Sequence changes in a two-helix minibinder against an SRPBCC family protein

The target is an SRPBCC family protein from the Terrabacteria group, possibly one domain of a longer chain. Proteins of this family typically fold around a deep, largely nonpolar cavity. The target sequence is: MPKLEFSADVVVRTSPERAFDYFADYHHVAQVLQGVTHWEPISSRSAGIGARYKVELTAMGFPLRSVLRLDRWRKPHEIGWVSESGLIKQEGGFTFTKVPEGVHVGLRIVYEPPASVIGFAVAKSVDWVVRQQLQQAMERIRDTLESAGT

The site combines a long target helix, from Ser116 to Gln136, with neighboring strands and loops. Much of it is nonpolar: Val117, Phe120, Val126 and Val130 on the helix, Leu57, Phe62, Leu64 and Tyr111 on strands, and Met60, Leu87, Pro113 and Pro114 in loops. Polar groups, including Asp127, Gln133 and the backbone around Gln34 and Gly35, lie among them.

The binder is a 63-residue minibinder that meets this site with two helices. The starting design is: SKEEKKKAVRKLVKIFKKLLPEQVKLLKKLEKNGGSEETIKEVKQIIWFLDFFLNFMQGYLQQ

Predicted structure:
Amino acid sequence: MPKLEFSADVVVRTSPERAFDYFADYHHVAQVLQGVTHWEPISSRSAGIGARYKVELTAMGFPLRSVLRLDRWRKPHEIGWVSESGLIKQEGGFTFTKVPEGVHVGLRIVYEPPASVIGFAVAKSVDWVVRQQLQQAMERIRDTLESAGT
Amino acid sequence: SKEEKKKAVRKLVKIFKKLLPEQVKLLKKLEKNGGSEETIKEVKQIIWFLDFFLNFMQGYLQQ
Repeated sequence: MPKLEFSADVVVRTSPERAFDYFADYHHVAQVLQGVTHWEPISSRSAGIGARYKVELTAMGFPLRSVLRLDRWRKPHEIGWVSESGLIKQEGGFTFTKVPEGVHVGLRIVYEPPASVIGFAVAKSVDWVVRQQLQQAMERIRDTLESAGT
Repeated sequence: SKEEKKKAVRKLVKIFKKLLPEQVKLLKKLEKNGGSEETIKEVKQIIWFLDFFLNFMQGYLQQ
């Protein structure tokens, strides 16, 4: 089953450490990932490898839950997660690379859609919307980081 | 072309808004009637995936 991959990239005039710390806060990750209604830490730590988050949405009054686990944490270079519950097969992460103008922040998200043809055909019809919304969200965060301190 | 893109997205939203409750109804039926765990899991995955794209499309229309 082919996987769906989405990415967004911005260069932010700030330090890699400041960008990393911004995205280390799960509330800010939720701003980019518009597909969830609630993010909640369910482990004793909310940072570092092994931190786990419940993500929940309600579809027509029916709650659906998934668990994401951080599996990469290399300050200030990388934050990454994988799905753990098996309901939704998703992984993703942020990379932070020093560049002359500041830091290049890359976002990558990979979904494995259900085996049904509906999931893949539908996704291909709208993948451009996802890319555009992710890129715009990253650009808004760039503007926030640049206005709050350089 | 911005108006054309919004029109296309509105059409897709209508389709997803019809598909999503159909899958939720199917899920409720399967759970009531003892459907296989594999089939129930697959329908839940479809619901999550439809909701994922619907949220992005609705965000696009609100900007």

Structures and effects on binding alike are computed, and none has been tested by experiment. Each trial below changes the working design, meaning the best one so far.

Trial 1 combines Leu27Met + Glu31Ala + Lys44Glu. On helix 1, Leu27 packs against target Phe62 and Glu31 only grazes it; on helix 2, Lys44 lies against Leu64 and Leu87. The set is expected to make little difference, and the working design stays as it was. Met27 and Glu44 keep their predecessors' contacts, while Ala31 has no lasting one. Contact at positions 27 and 44 probably depends little on the exact side chain.

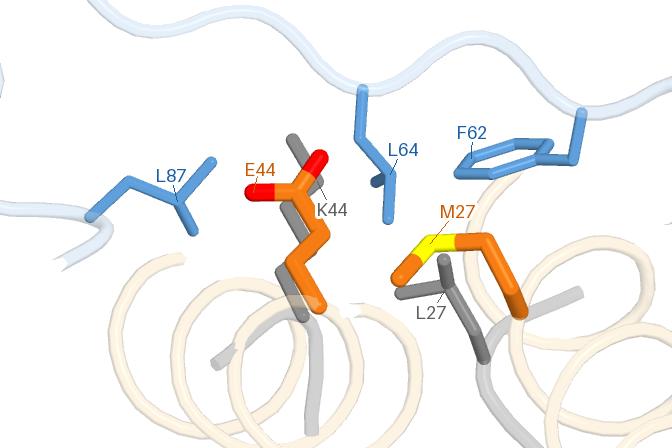
Close-up of Leu27Met and Lys44Glu, with the old side chains in gray, the new ones in orange and target residues Phe62, Leu64 and Leu87 in blue. Throughout, dashed lines are the polar contacts of just the one model drawn; some don't hold up in repeat predictions, and the text doesn't count them.

Trial 2 combines Lys5Glu + Val24Trp + Phe53Trp. Lys5 and Val24, on helix 1, touch target Trp128 and Met60. Phe53, on helix 2, sits among Leu4, Phe6, Ala123, Val126 and Val130. Together the substitutions are expected to hurt badly, so they are dropped. The model no longer places the binder reliably, leaving no new contacts to interpret. The larger Trp53 may crowd a filled site, but the three changes cannot be separated.

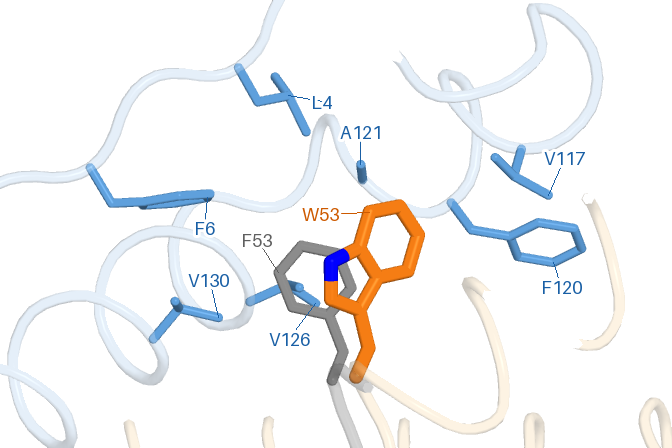
Close-up of Phe53Trp near target residues Leu4, Phe6, Val117, Phe120, Ala121, Val126 and Val130.

Trial 3 is a single substitution, Met57Asn, on helix 2, where Met57 packs against target Val126. This one change is expected to hurt badly, and Met57 is retained. Again the binder has no dependable placement, so the contacts of Asn57 cannot be read. A likely reason is that a short, polar side chain replaces a long, nonpolar one beside a valine.

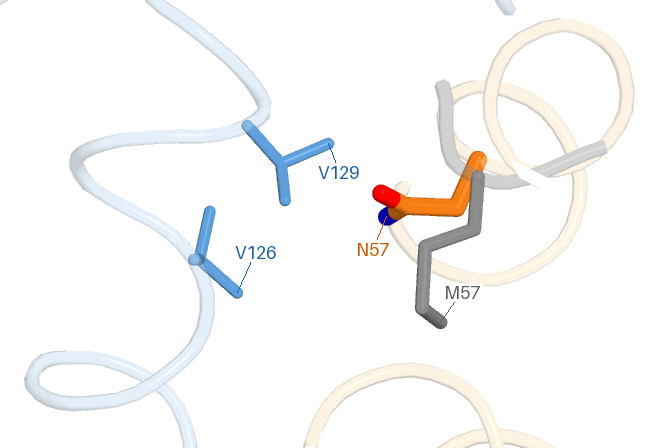
Close-up of Met57Asn, with target residues Val126 and Val129.

Trial 4 tests Leu27Met alone, again where Leu27 meets target Phe62 from helix 1. It is expected to be neutral, and Leu27 remains. Met27 rests on the same phenylalanine, and Lys41 gains a contact with target Gly86. Both side chains are nonpolar and similar in size, which probably explains the small effect.

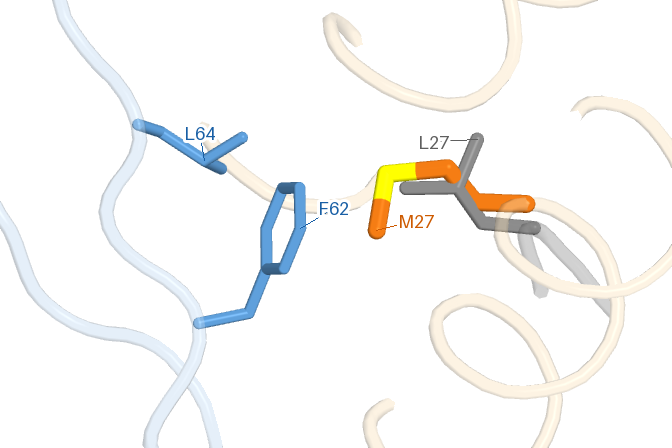
Close-up of Leu27Met, with target residues Phe62 and Leu64.

Trial 5 pairs Val24Ile + Phe49Arg. Val24 touches target Met60, while Phe49, on helix 2, packs among Tyr111, Pro113, Pro114, Gly119 and Ala123. The pair is expected to hurt, and neither substitution is kept. Ile24 moves to Phe62, and Leu20 gains Ala59. Arg49 hydrogen-bonds to the backbone of Glu112 but keeps only Pro114 from the earlier packing. Placing a positive charge in a mostly nonpolar pocket is the likelier cost, though the pair does not prove it.

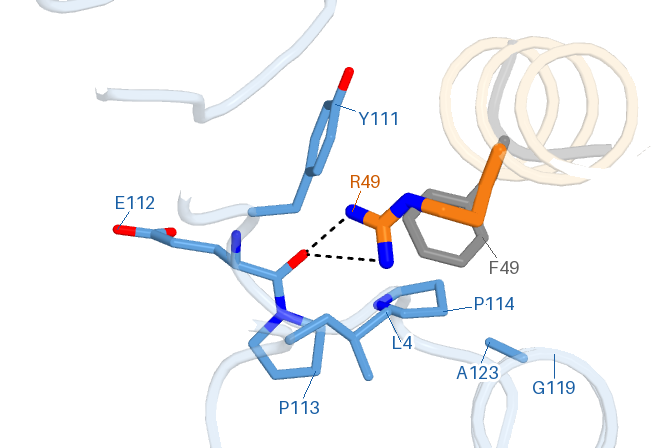
Close-up of Phe49Arg, with target residues Leu4, Tyr111, Glu112, Pro113, Pro114, Gly119 and Ala123.

Trial 6 pairs Leu12Ser + Ile47Val. Leu12, on helix 1, packs against target Val126; Ile47, on helix 2, packs against Leu64. This pair, too, is expected to hurt, and the working design is unchanged. Ser12 hydrogen-bonds to target Ser125, as does the backbone of Ala8, and Val47 now touches Met60. Trp48 loses Val55 and Arg65, and Phe49 loses Pro114. The new polar contacts may not repay the nonpolar packing lost at Leu12, but the shares of the two substitutions remain unknown.

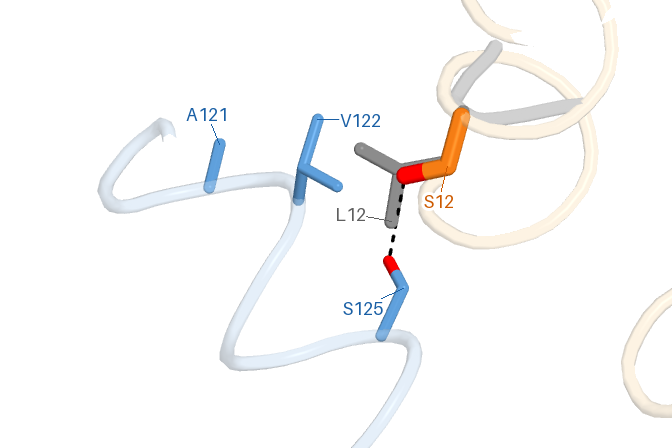
Close-up of Leu12Ser, with the old binder laid onto the new pose and target residues Ala121, Val122 and Ser125 shown.

Trial 7 makes one substitution, Asp51Asn, on helix 2, where Asp51 lies against target Leu57. It is expected to help, and Asn51 enters the working design. Asn51 keeps Leu57 and adds Ala59. The two side chains are nearly the same size, so the gain probably comes from removing a negative charge beside nonpolar residues.

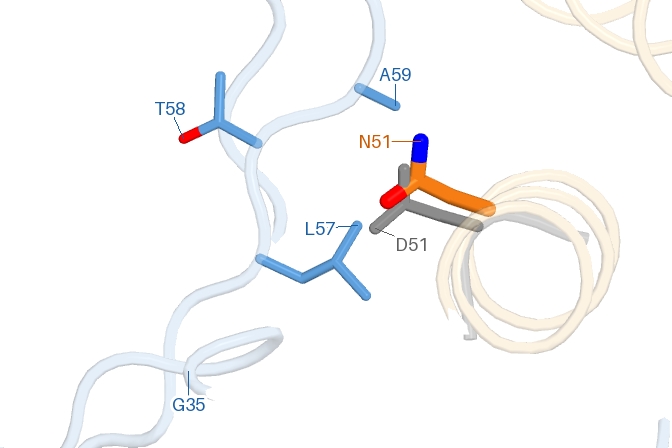
Close-up of Asp51Asn, with target residues Gly35, Leu57, Thr58 and Ala59.

Trial 8 pairs Leu27Trp + Phe49Ile. Leu27 still packs against target Phe62, and Phe49 now touches Pro113, Pro114, Gly119 and Ala123. The net effect is expected to be negligible, and both original residues stay. Trp27 remains on Phe62, whereas Ile49 keeps only Pro113. Trp48 and Phe52 gain Tyr111 and Gln45 gains Ile88, while Lys44, Ile46 and Ile47 each lose a contact. These gains may offset the losses.

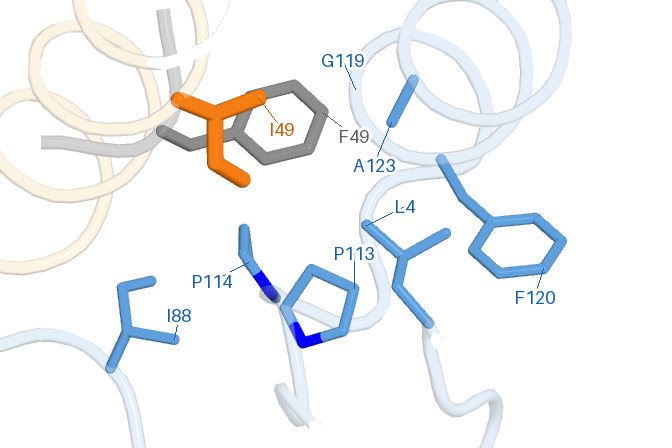
Close-up of Phe49Ile, with target residues Leu4, Ile88, Pro113, Pro114, Gly119, Phe120 and Ala123.

Trial 9 changes Gly59Ala near the end of helix 2, where Gly59 lies at the edge of contact with target Gln133. No real change is expected, and Gly59 stays. Ala59 makes only marginal contact with Gln34 and Gln133, though Phe49 regains Tyr111. One added methyl group probably contributes little here.

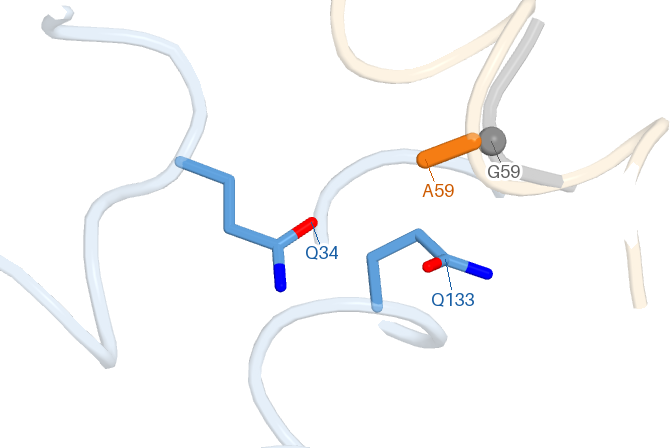
Close-up of Gly59Ala, with target residues Gln34 and Gln133.

Trial 10 substitutes Lys44Gln on helix 2, where Lys44 packs against target Leu64 and Leu87. It is expected to leave binding much as it was, and Lys44 is kept. Gln44 touches the same two leucines; Phe53 exchanges Ala123 for Tyr111. The unchanged local packing suggests that the lysine's charge matters little here.

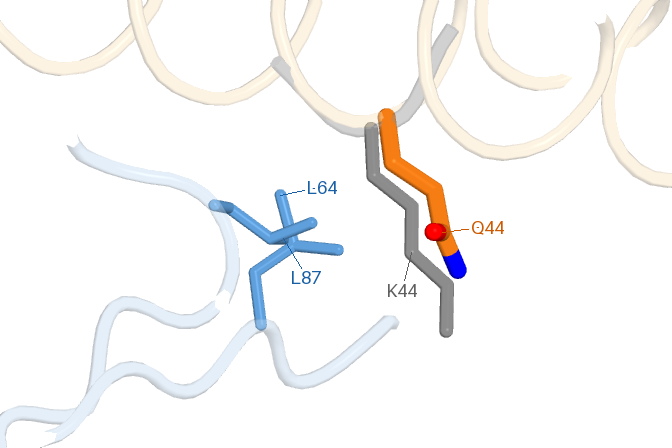
Close-up of Lys44Gln, with target residues Leu64 and Leu87.

Trial 11 pairs Glu31Asn + Phe53Leu. Glu31 has a slight contact with target Phe62, and Phe53 packs against Leu4, Phe6, Ala123, Val126 and Val130. The pair is expected to be about even with the working design, which carries on unaltered. Asn31 still only brushes Phe62. Leu53 holds Ala123 and Val126 and adds Val122, but gives up Leu4, Phe6 and Val130. Phe52 gains Tyr111 as Phe49 loses Gly119. Leucine's nonpolar character may preserve enough of the packing.

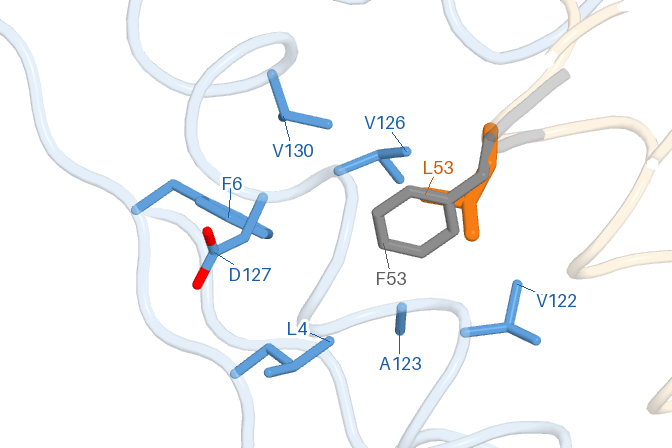
Close-up of Phe53Leu, with target residues Leu4, Phe6, Val122, Ala123, Val126, Asp127 and Val130.

Trial 12 makes the single substitution Phe52Met on helix 2, where Phe52 packs against target Val130. It is expected to help, and Met52 is carried forward. Met52 leaves Val130 for Gly35 and Tyr111. On helix 1, Leu12 moves from Val126 to Lys124, Phe16 from Val122 to Val126, and Leu19 gains Phe120; Ile46 loses Pro114. Methionine's flexible, unbranched chain may suit this spot better than a rigid ring.

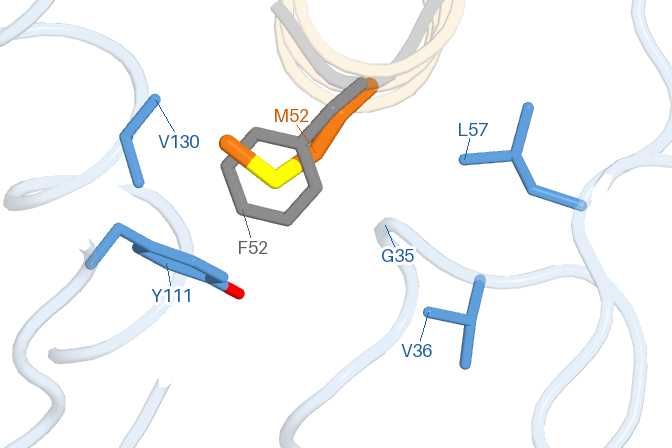
Close-up of Phe52Met, with target residues Gly35, Val36, Leu57, Tyr111 and Val130.

Trial 13 pairs Ile47Val + Phe56Tyr, both on helix 2. Ile47 packs against target Leu64, and Phe56 against Gln34, Gly35, Val130, Gln133 and Leu134. The pair is expected to help, and both substitutions join the working design. Val47 keeps Leu64. Tyr56 keeps all the packing and adds a hydrogen bond to the backbone of Gly35, a plausible source of the gain. Trp48 also gains Val36, and Gln63 hydrogen-bonds to Gln136, so the credit remains shared.

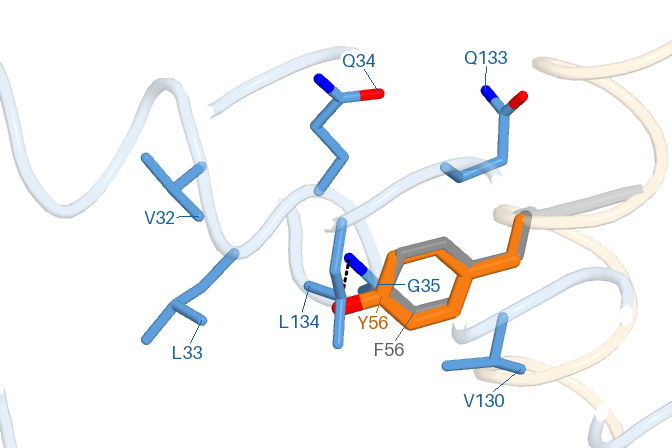
Close-up of Phe56Tyr, with target residues Val32, Leu33, Gln34, Gly35, Val130, Gln133 and Leu134.

Trial 14 pairs Phe16Tyr + Tyr56Arg. Phe16, on helix 1, packs against target Phe120 and Val126; Tyr56 has the contacts just described. Together they are expected to hurt severely, and both are rejected. Tyr16 touches Val122 instead. Arg56 hydrogen-bonds to the backbone of Gln34 but loses Gly35 and Leu134, while Trp48 and Met52 also lose contacts. Replacing an aromatic ring with a charged chain may be costly at position 56, although Phe16Tyr could contribute.

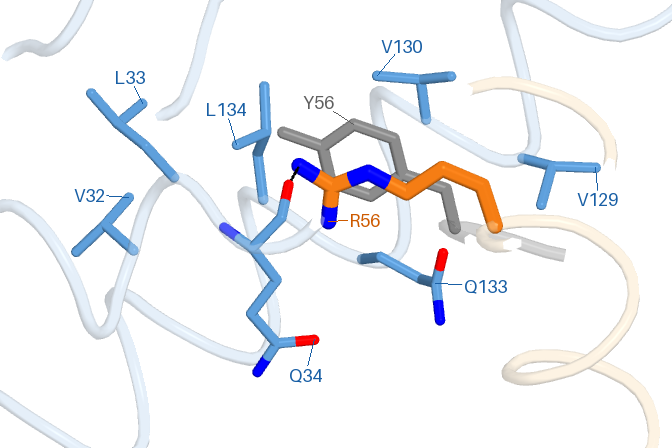
Close-up of Tyr56Arg, with target residues Val32, Leu33, Gln34, Val129, Val130, Gln133 and Leu134.

Trial 15 combines Leu20Trp + Leu50Val + Gln63Glu. Leu20 packs against target Met60, Leu50 against Phe120, and Gln63 hydrogen-bonds to Gln133 and Gln136. The combination is expected to hurt greatly, so none is kept. Trp20 reaches Ala59, Met60 and Phe62, but Val50 has no lasting contact and Glu63 is left with marginal ones. Lys41 also loses its hydrogen bond to the backbone of Gly86. The shorter Val50 may leave Phe120 poorly covered; the separate effects are unresolved.

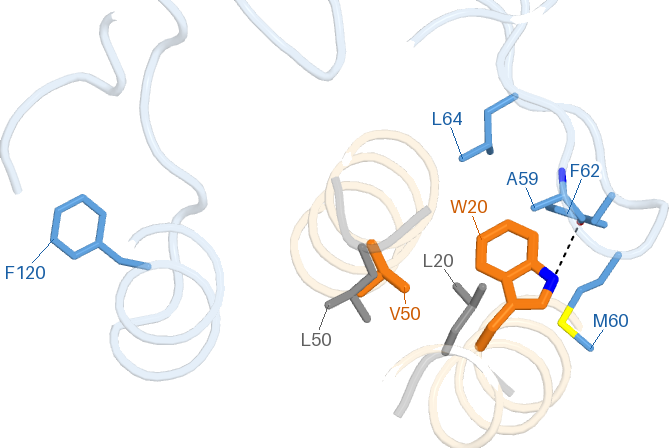
Close-up of Leu20Trp and Leu50Val, with target residues Ala59, Met60, Phe62, Leu64 and Phe120.

Trial 16 combines Leu20Ile + Leu27Ile + Phe53Tyr. Leu20 packs against target Met60, Leu27 against Phe62, and Phe53 against Leu4, Val117, Ala121, Val126 and Val130. The set is expected to help, and all three substitutions are adopted. Ile20 and Ile27 keep their contacts. Tyr53 gives up Leu4 and Val117 but packs on Asp127 and hydrogen-bonds to it. That polar partner may favor tyrosine, though the trial does not isolate it.

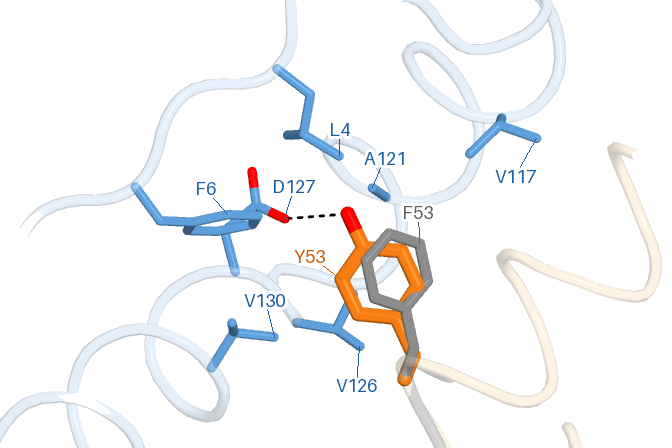
Close-up of Phe53Tyr, with target residues Leu4, Phe6, Val117, Ala121, Val126, Asp127 and Val130.

The design from trial 16 is the overall best, and it is predicted to bind far better than the starting design. It carries Leu20Ile, Leu27Ile, Ile47Val, Asp51Asn, Phe52Met, Phe53Tyr and Phe56Tyr. Its sequence is: SKEEKKKAVRKLVKIFKKLIPEQVKLIKKLEKNGGSEETIKEVKQIVWFLNMYLNYMQGYLQQ

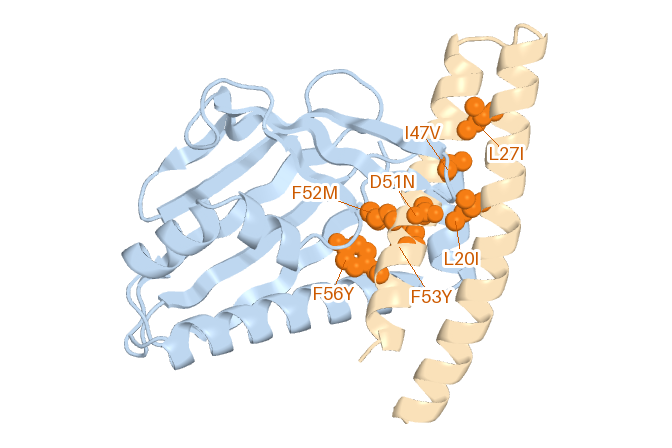
The whole final complex, with the target in pale blue, the binder in pale orange and the side chains that differ from the start as orange spheres.

Taken together, the predictions favor a binder with a nonpolar core and a few well-placed polar groups. On helix 1, positions 12, 16, 20 and 27 face Val126, Phe120, Met60 and Phe62 and call for nonpolar side chains. Position 27 accepts leucine, methionine or isoleucine, and tryptophan appears tolerable there. Serine at 12, tyrosine at 16 and tryptophan at 20 occur only in combinations expected to hurt, so caution is reasonable but blame is not assigned.

On helix 2, Met57 has the clearest case for a nonpolar side chain, because Asn57 alone is expected to hurt badly. Asn51 and Met52 are each supported by a single-substitution trial. Position 49 favors a nonpolar residue over arginine, and Leu50 seems worth keeping, both with the doubt that comes from combined changes. Tyrosine suits positions 53 and 56, where it can pack and also hydrogen-bond to Asp127 or the Gly35 backbone. Tryptophan at 53 and arginine at 56 are best avoided, again provisionally. Positions 44 and 59 look permissive. The broader lesson is to add polarity where the target offers a partner and the packing survives, and to avoid trading nonpolar contact for a charge or a lone hydrogen bond.